# Side-chain variants of a nanobody against a bS18 acetyltransferase

A phenylalanine on a β-strand, with an aspartate next to it, marks the site this nanobody addresses on the [ribosomal protein bS18]-alanine N-acetyltransferase from Shewanellaceae. All structures here are computed, and each substitution's effect is inferred from the predicted interface rather than measured.

Target: MKIEALGQHDAPNMAFIESEAHSHPMSEGALADCFGPLYRCSGLYRDDVLLGFAIVQQIVDEATLFDICVLPSAQGKGLGKLLLEQVIADAQNHGAQVLMLEVRASNMAAIGLYQRLGFTEIGRRKGYYPTIDGREDAVLMDLRLDTAD

Starting nanobody: QVQLVESGGGLVQPGGSLRLSCAASGFSLSSDPVGVLGWFRQAPGQGLEAVAAIRVRSGKTYYADSVKGRFTISRDNSKNTLYLQMNSLRAEDTAVYYCAALPAQGAGGRDLKDYWGQGTLVTVSS

Modelled complex:
């Protein structure tokens, strides 16, 4: 397992993983736009094969986990946590004092993972995300990265 | 048609001031899917640097250390316009300045796009 920075040329591979991992995927074009100065993209590799990625948007000392996904066929456990742990470490190394995210309320597995890594719910946006039959809430969570010292 | 248009750049002496404006048309700066409004700059031979930003929802502002105390980001939602007041200008502030309207939320099934202006040149020289 190896985690490395991604470049804009990786957008097609990211789009494939995005489409396999999410019910409502970002387009390849939207993914390609995530390589500007506010964004950092990390890839999770096994044997030089990209299995997952994360996108962090950082504005000075405030980071947001913009997207995270792992190819479903690649495995069952541990890779999402590994990638998220690296995302947290990377945000700290770049001076973030907080890492924020928004997640579908129905995504209980992701919310559970975030809580185990120290994220706490800070709010909700009612009906924010589309579903097949309507809309569902966004759960807003954050993780404080600043130290007491 | 969706558009961001910067104005207010130009030549100014060190210690001087400029006010940049960024007018949006075809979309609202104050509502979804826009989450972050920002000013960015690129000096010759350098990468793009984030200068100042404002979170739409909270109104919280952020500044690069190099401009903190000298620059002020603000907005006027009734005019759909973002501003950058630049005071105590220095030669190192010389750059093309861009405004941007950016998503701040994760994808979640939304195809969110960055919107950028064309840029306005600020030259600080005696």
């Amino acid at each position: 397992m190896k985690i490395e920075a991604l470049g804009q040329h990786d957008a097609p591979n990211m789009a494939f993983i995005e489409s396999e991992a999410h019910s409502h995927p970002m387009s390849e074009g939207a993914l390609a736009d995530c390589f500007g100065p506010l964004y950092r993209c990390s890839g999770l590799y096994r044997d030089d094969v990209l299995l997952g990625f994360a996108i962090v948007q950082q504005i000075v000392d405030e980071a947001t986990l913009f997207d995270i996904c792992v190819l479903p066929s690649a495995q069952g456990k541990g890779l999402g946590k590994l990638l998220l742990e690296q995302v947290i470490a990377d945000a700290q190394n770049h001076g973030a004092q907080v890492l924020m995210l928004e997640v579908r309320a129905s995504n209980m597995a992701a919310i559970g993972l975030y809580q185990r890594l120290g994220f706490t719910e800070i709010g909700r946006r009612k009906g924010y995300y589309p579903t097949i039959d309507g809309r569902e809430d966004a759960v807003l969570m954050d993780l404080r990265l600043d130290t007491a010292d | 048609q969706v558009q961001l248009v910067e104005s207010g750049g130009g030549l100014v002496q060190p210690g001087g001031s400029l006010r940049l404006s960024c007018a949006a048309s075809g979309f609202s700066l104050s509502s979804d899917p826009v989450g972050v409004l920002g000013w960015f700059r690129q000096a010759p031979g350098q990468g793009l640097e984030a200068v100042a930003a404002i979170r739409v929802r909270s109104g919280k502002t952020y500044y690069a250390d190099s401009v903190k105390g000298r620059f002020t980001i603000s907005r006027d939602n009734s005019k759909n316009t973002l501003y950058l007041q630049m005071n105590s200008l220095r030669a190192e502030d010389t750059a093309v300045y861009y405004c941007a309207a950016l998503p701040a939320q994760g994808a979640g099934g939304r195809d969110l796009k960055d919107y950028w202006g064309q840029g306005t040149l600020v030259t600080v020289s005696s």

Numbering is sequential along each chain, not an antibody scheme. The binder's CDR3 lies across that phenylalanine, F66, while CDR1 reaches target R125, CDR2 engages target E62, and the framework covers target P37 and L38. Each round starts from the best design so far and is judged against it.

## Round 1: A107Q

Once A107Q is introduced, the binder is predicted to hold the target about as before. This CDR3 alanine rests against target M26 and shares a backbone hydrogen bond with F66. Glutamine exchanges these for contact with target D67, apparently an even trade, and the starting design stays.

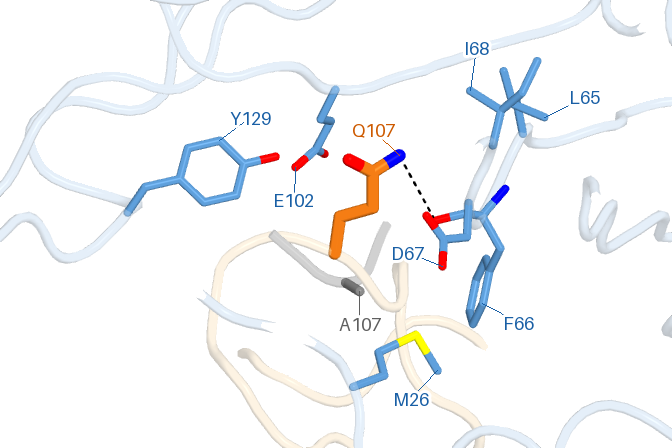
A107Q near target M26, F66 and D67, with the old side chain gray, the new one orange and target residues blue. Dashes in these pictures mark polar contacts in a single prediction; the text goes by what most predictions agree on, which may be fewer bonds.

## Round 2: P33Y

Should the binder carry P33Y, its affinity is expected to rise. The CDR1 proline has no steady partner, whereas tyrosine lies against target Y128 and hydrogen-bonds to R135. A ring with a polar tip suits that pair and probably outweighs losses elsewhere, including the salt bridge from binder R57 to target E102. P33Y is carried forward.

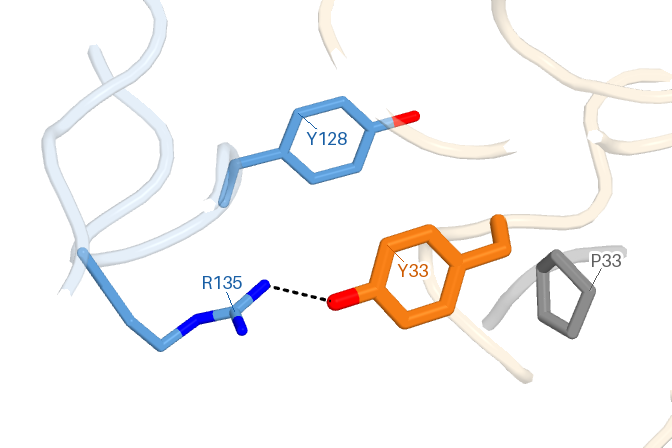
P33Y beside target Y128 and R135.

## Round 3: K60D and G106F

In the K60D, G106F variant, modelled recognition is poorer than in the best design so far. In CDR2, K60 forms a salt bridge with target D61; aspartate loses it and puts negative charge beside target E62. In CDR3, phenylalanine meets target M26 but lacks the glycine's backbone bond to F66. Either change could be responsible, and neither is kept.

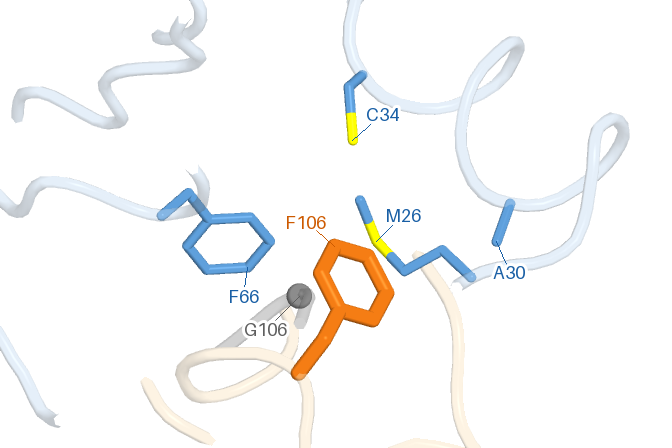
G106F with target M26, A30, C34 and F66.

## Round 4: A104S

The next substitution is A104S, and predicted binding is essentially unchanged. The CDR3 alanine only grazes target T64, F66 and Y128, while serine hydrogen-bonds to Y128. That bond may merely repay the cost of taking a hydroxyl out of water. Alanine stays.

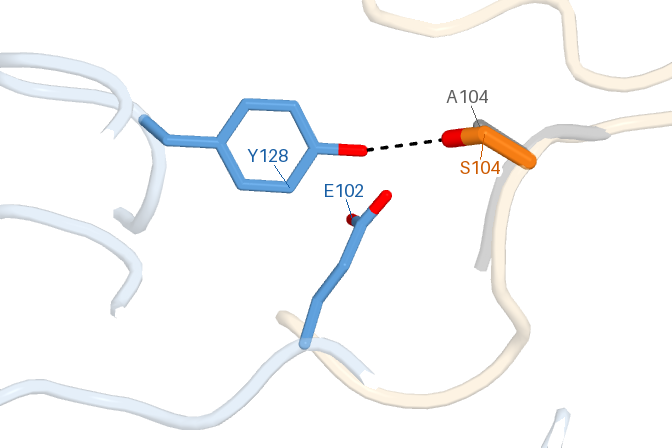
A104S near target E102 and Y128.

## Round 5: G106L

With G106L in place, the binder is predicted to bind more loosely. The backbone bond to target F66 goes, and leucine only brushes M26, F66, Y128 and Y129. This part of CDR3 seems to need glycine's small size or backbone freedom, so glycine is retained.

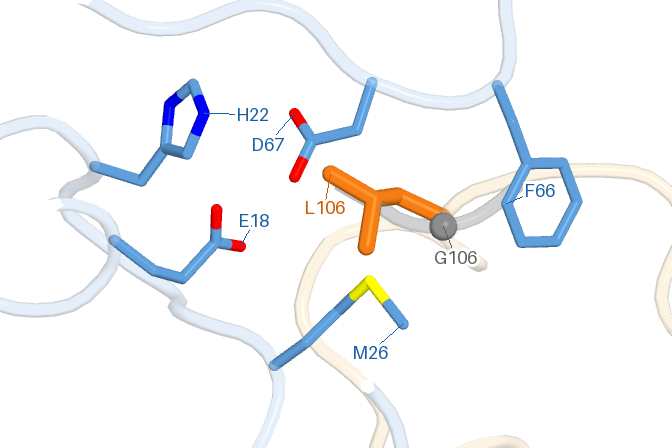
G106L among target H22, M26, F66 and D67.

## Round 6: D111N and K113A

Should the binder carry D111N and K113A, its computed affinity holds roughly steady. In CDR3, D111 hydrogen-bonds to the side chain and backbone of target S27, which asparagine scarcely reaches. Position 113 stays at the fringe of target D33 as either lysine or alanine. The S27 bonds look dispensable, though fresh contacts, such as binder W116 on target P37, may compensate. The pair is not kept.

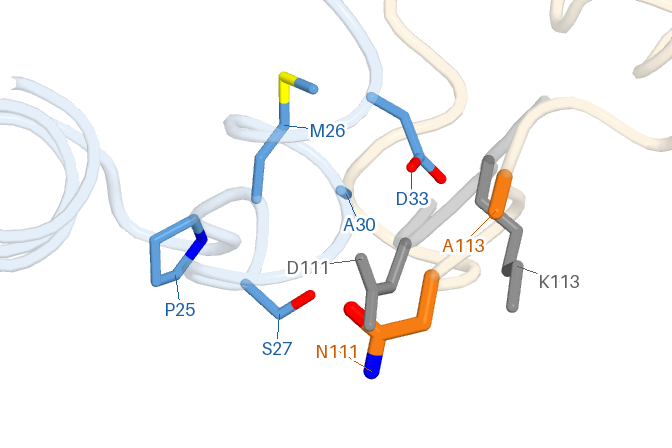
D111N and K113A near target S27, A30 and D33.

## Round 7: Y33I and K113W

In the Y33I, K113W variant, predicted recognition is poorer. Isoleucine loses the tyrosine's hold on target Y128 and R135, while tryptophan settles against target G29 and D33. Given round 2, the missing tyrosine is the likelier cause, although the tryptophan is not tested alone. Both are set aside.

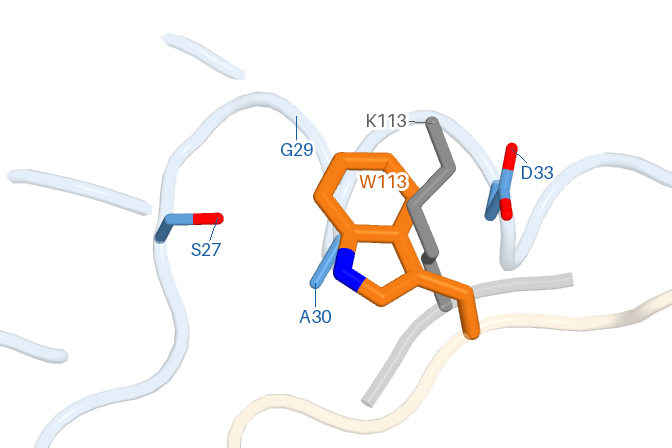
K113W beside target G29, A30 and D33.

## Round 8: Q105Y and A107Y

CDR3 receives Q105Y and A107Y, and the computed outcome is a decline. Y105 contacts target T64, M100 and E102 but lacks the glutamine's bond to the E102 backbone. Position 107 moves from target H22 and D67 to M26. Backbone bonds from binder P103, G106 and G108 also disappear, suggesting that the rings together unseat the loop. Neither is retained.

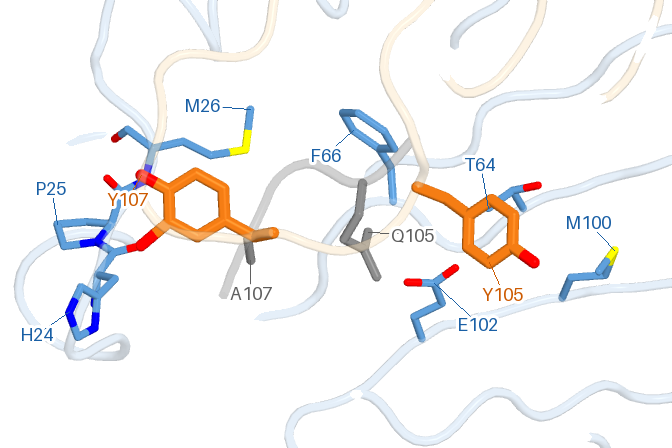
Q105Y and A107Y with target M26, T64, M100 and E102.

## Round 9: Y33R and G106E

Once Y33R and G106E are introduced, modelled binding is looser. Arginine gives up the tyrosine's contacts and brings positive charge close to target R135. Glutamate leans on target F66 without the glycine's backbone bond. Each is a plausible liability, their shares cannot be separated, and both are dropped.

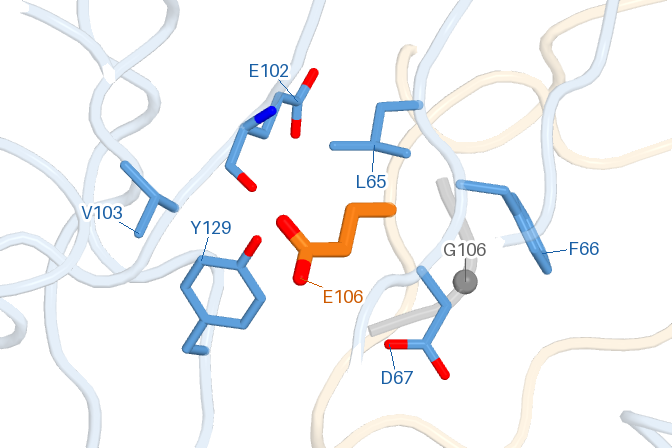
G106E near target F66, D67 and E102, with the old binder laid onto the new pose.

## Round 10: Q105S

With Q105S, affinity is expected to stay about level. Serine still touches target E102 but no longer bonds to its backbone. Meanwhile binder R57 regains its salt bridge to E102, and binder A107 its backbone bond to F66. These adjustments may offset the loss, and glutamine stays.

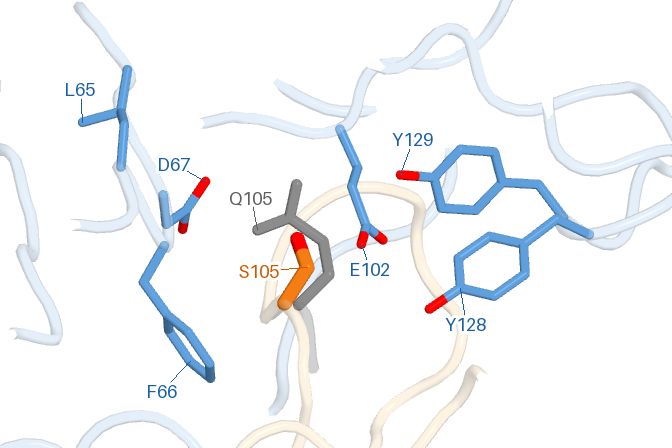
Q105S among target F66, E102, Y128 and Y129.

## Round 11: D111E

In the D111E variant, predicted recognition about equals that of the best design so far. The longer acid keeps a hydrogen bond to target S27 but loses the one to its backbone. The bond from binder G106 to target F66 also lapses, as in round 6, so its loss alone is unlikely to explain the G106L result. Aspartate stays.

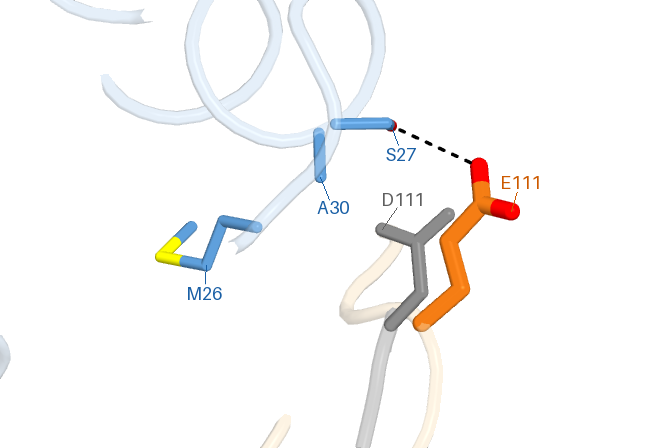
D111E beside target M26, S27 and A30.

## Round 12: L112V and D114H

The binder takes L112V and D114H, and the predicted outcome is a large improvement. In CDR3, D114 hydrogen-bonds to target Y39 but sits close to another acid, target D33. Histidine keeps the bond and rests against both residues, presumably relieving the repulsion.

Where L112 only skims target A30, valine contacts M26, and the binder's framework A50 now meets target P37 and L38. The gain cannot be assigned to either substitution alone, and both are carried forward.

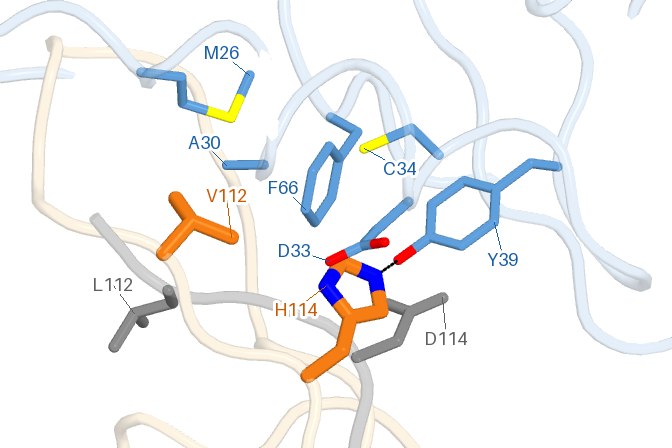
D114H and L112V with target M26, A30, D33 and Y39.

## Round 13: H114L

Once H114L is made, the binder is predicted to bind far more loosely. Leucine still touches target D33 but loses both the packing and the hydrogen bond with Y39. Removing the negative charge therefore seems insufficient: the position appears to need a polar partner for Y39 as well. Histidine stays.

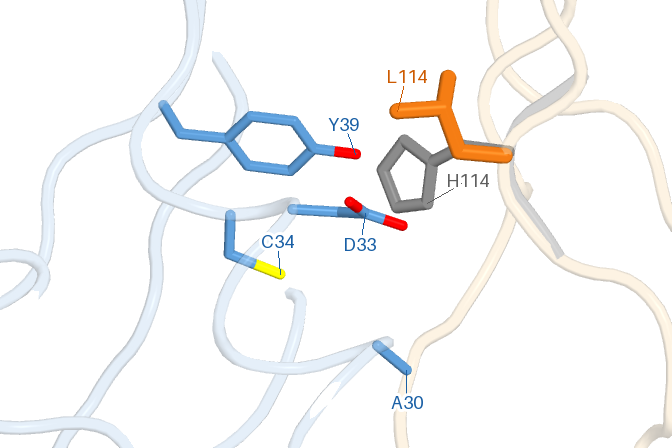
H114L near target D33, C34 and Y39.

## Round 14: A107Q

Should the binder now carry A107Q, its predicted affinity rises. Alanine here touches target D67 and bonds to the F66 backbone. Glutamine instead lies against target Y129 and makes a backbone hydrogen bond with R104, while binder Q105 gains contact with target Y128.

The same substitution makes different contacts and no clear difference in round 1, so the intervening changes probably alter how CDR3 sits. This time it is carried forward.

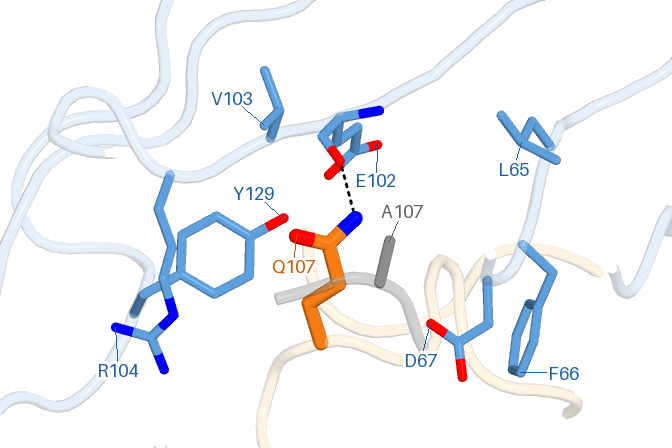
A107Q among target F66, D67, R104 and Y129.

## Round 15: R57E

In the R57E variant, computed recognition is poorer. The CDR2 arginine rests on target L140, close to the like-charged R125. Glutamate forms a salt bridge with R125 but approaches the acidic target E102, and binder Q107 loses its bond to target R104. Reversing the charge appears to swap one repulsion for another while disturbing other contacts. Arginine stays.

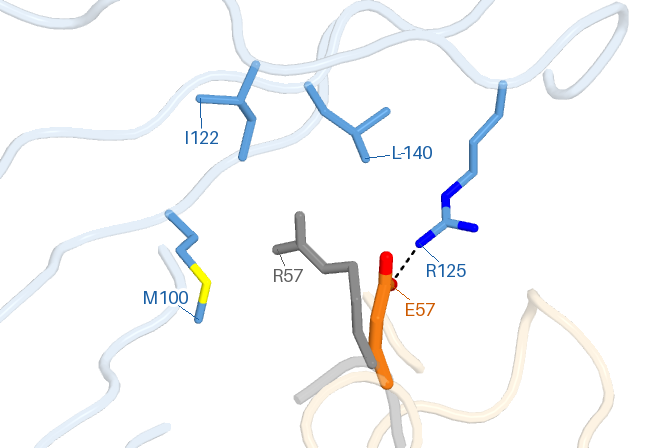
R57E with target M100, I122, R125 and L140.

## The final design and what the target wants

The best design overall comes from round 14. It carries P33Y, A107Q, L112V and D114H, has a confidently modelled interface, and is predicted to bind far better than the start.

Final nanobody: QVQLVESGGGLVQPGGSLRLSCAASGFSLSSDYVGVLGWFRQAPGQGLEAVAAIRVRSGKTYYADSVKGRFTISRDNSKNTLYLQMNSLRAEDTAVYYCAALPAQGQGGRDVKHYWGQGTLVTVSS

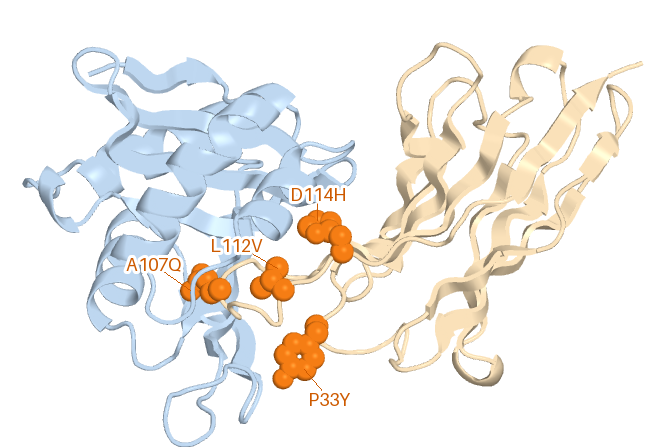
The whole final complex, with the target pale blue, the binder pale orange and the side chains that differ from the start as orange spheres.

The predictions favor a tyrosine at binder position 33, able to meet both target Y128 and R135. At 114 they favor histidine, which bonds to target Y39 without setting an acid beside D33, in company with a compact valine at 112 against target M26 and F66. In that setting they prefer glutamine at 107, reaching target Y129, and glycine at 106 fares better than every variant that replaces it.

Around these positions, the favored design keeps basic CDR2 residues, R55 and K60, at the target's acidic D61 and E62 patch, and a hydrophobic framework surface over target P37 and L38. Binder positions 104, 105, 111 and 113 tolerate the small or conservative replacements tried, without predicted gain.

The predictions argue against bulk at 106, paired tyrosines at 105 and 107, leucine at 114 and glutamate at 57. Less certainly, because they come paired with other changes, they disfavor aspartate at 60 and isoleucine or arginine at 33. At this site, a new hydrogen bond or salt bridge has to be weighed against the neighboring charges and the contacts it displaces.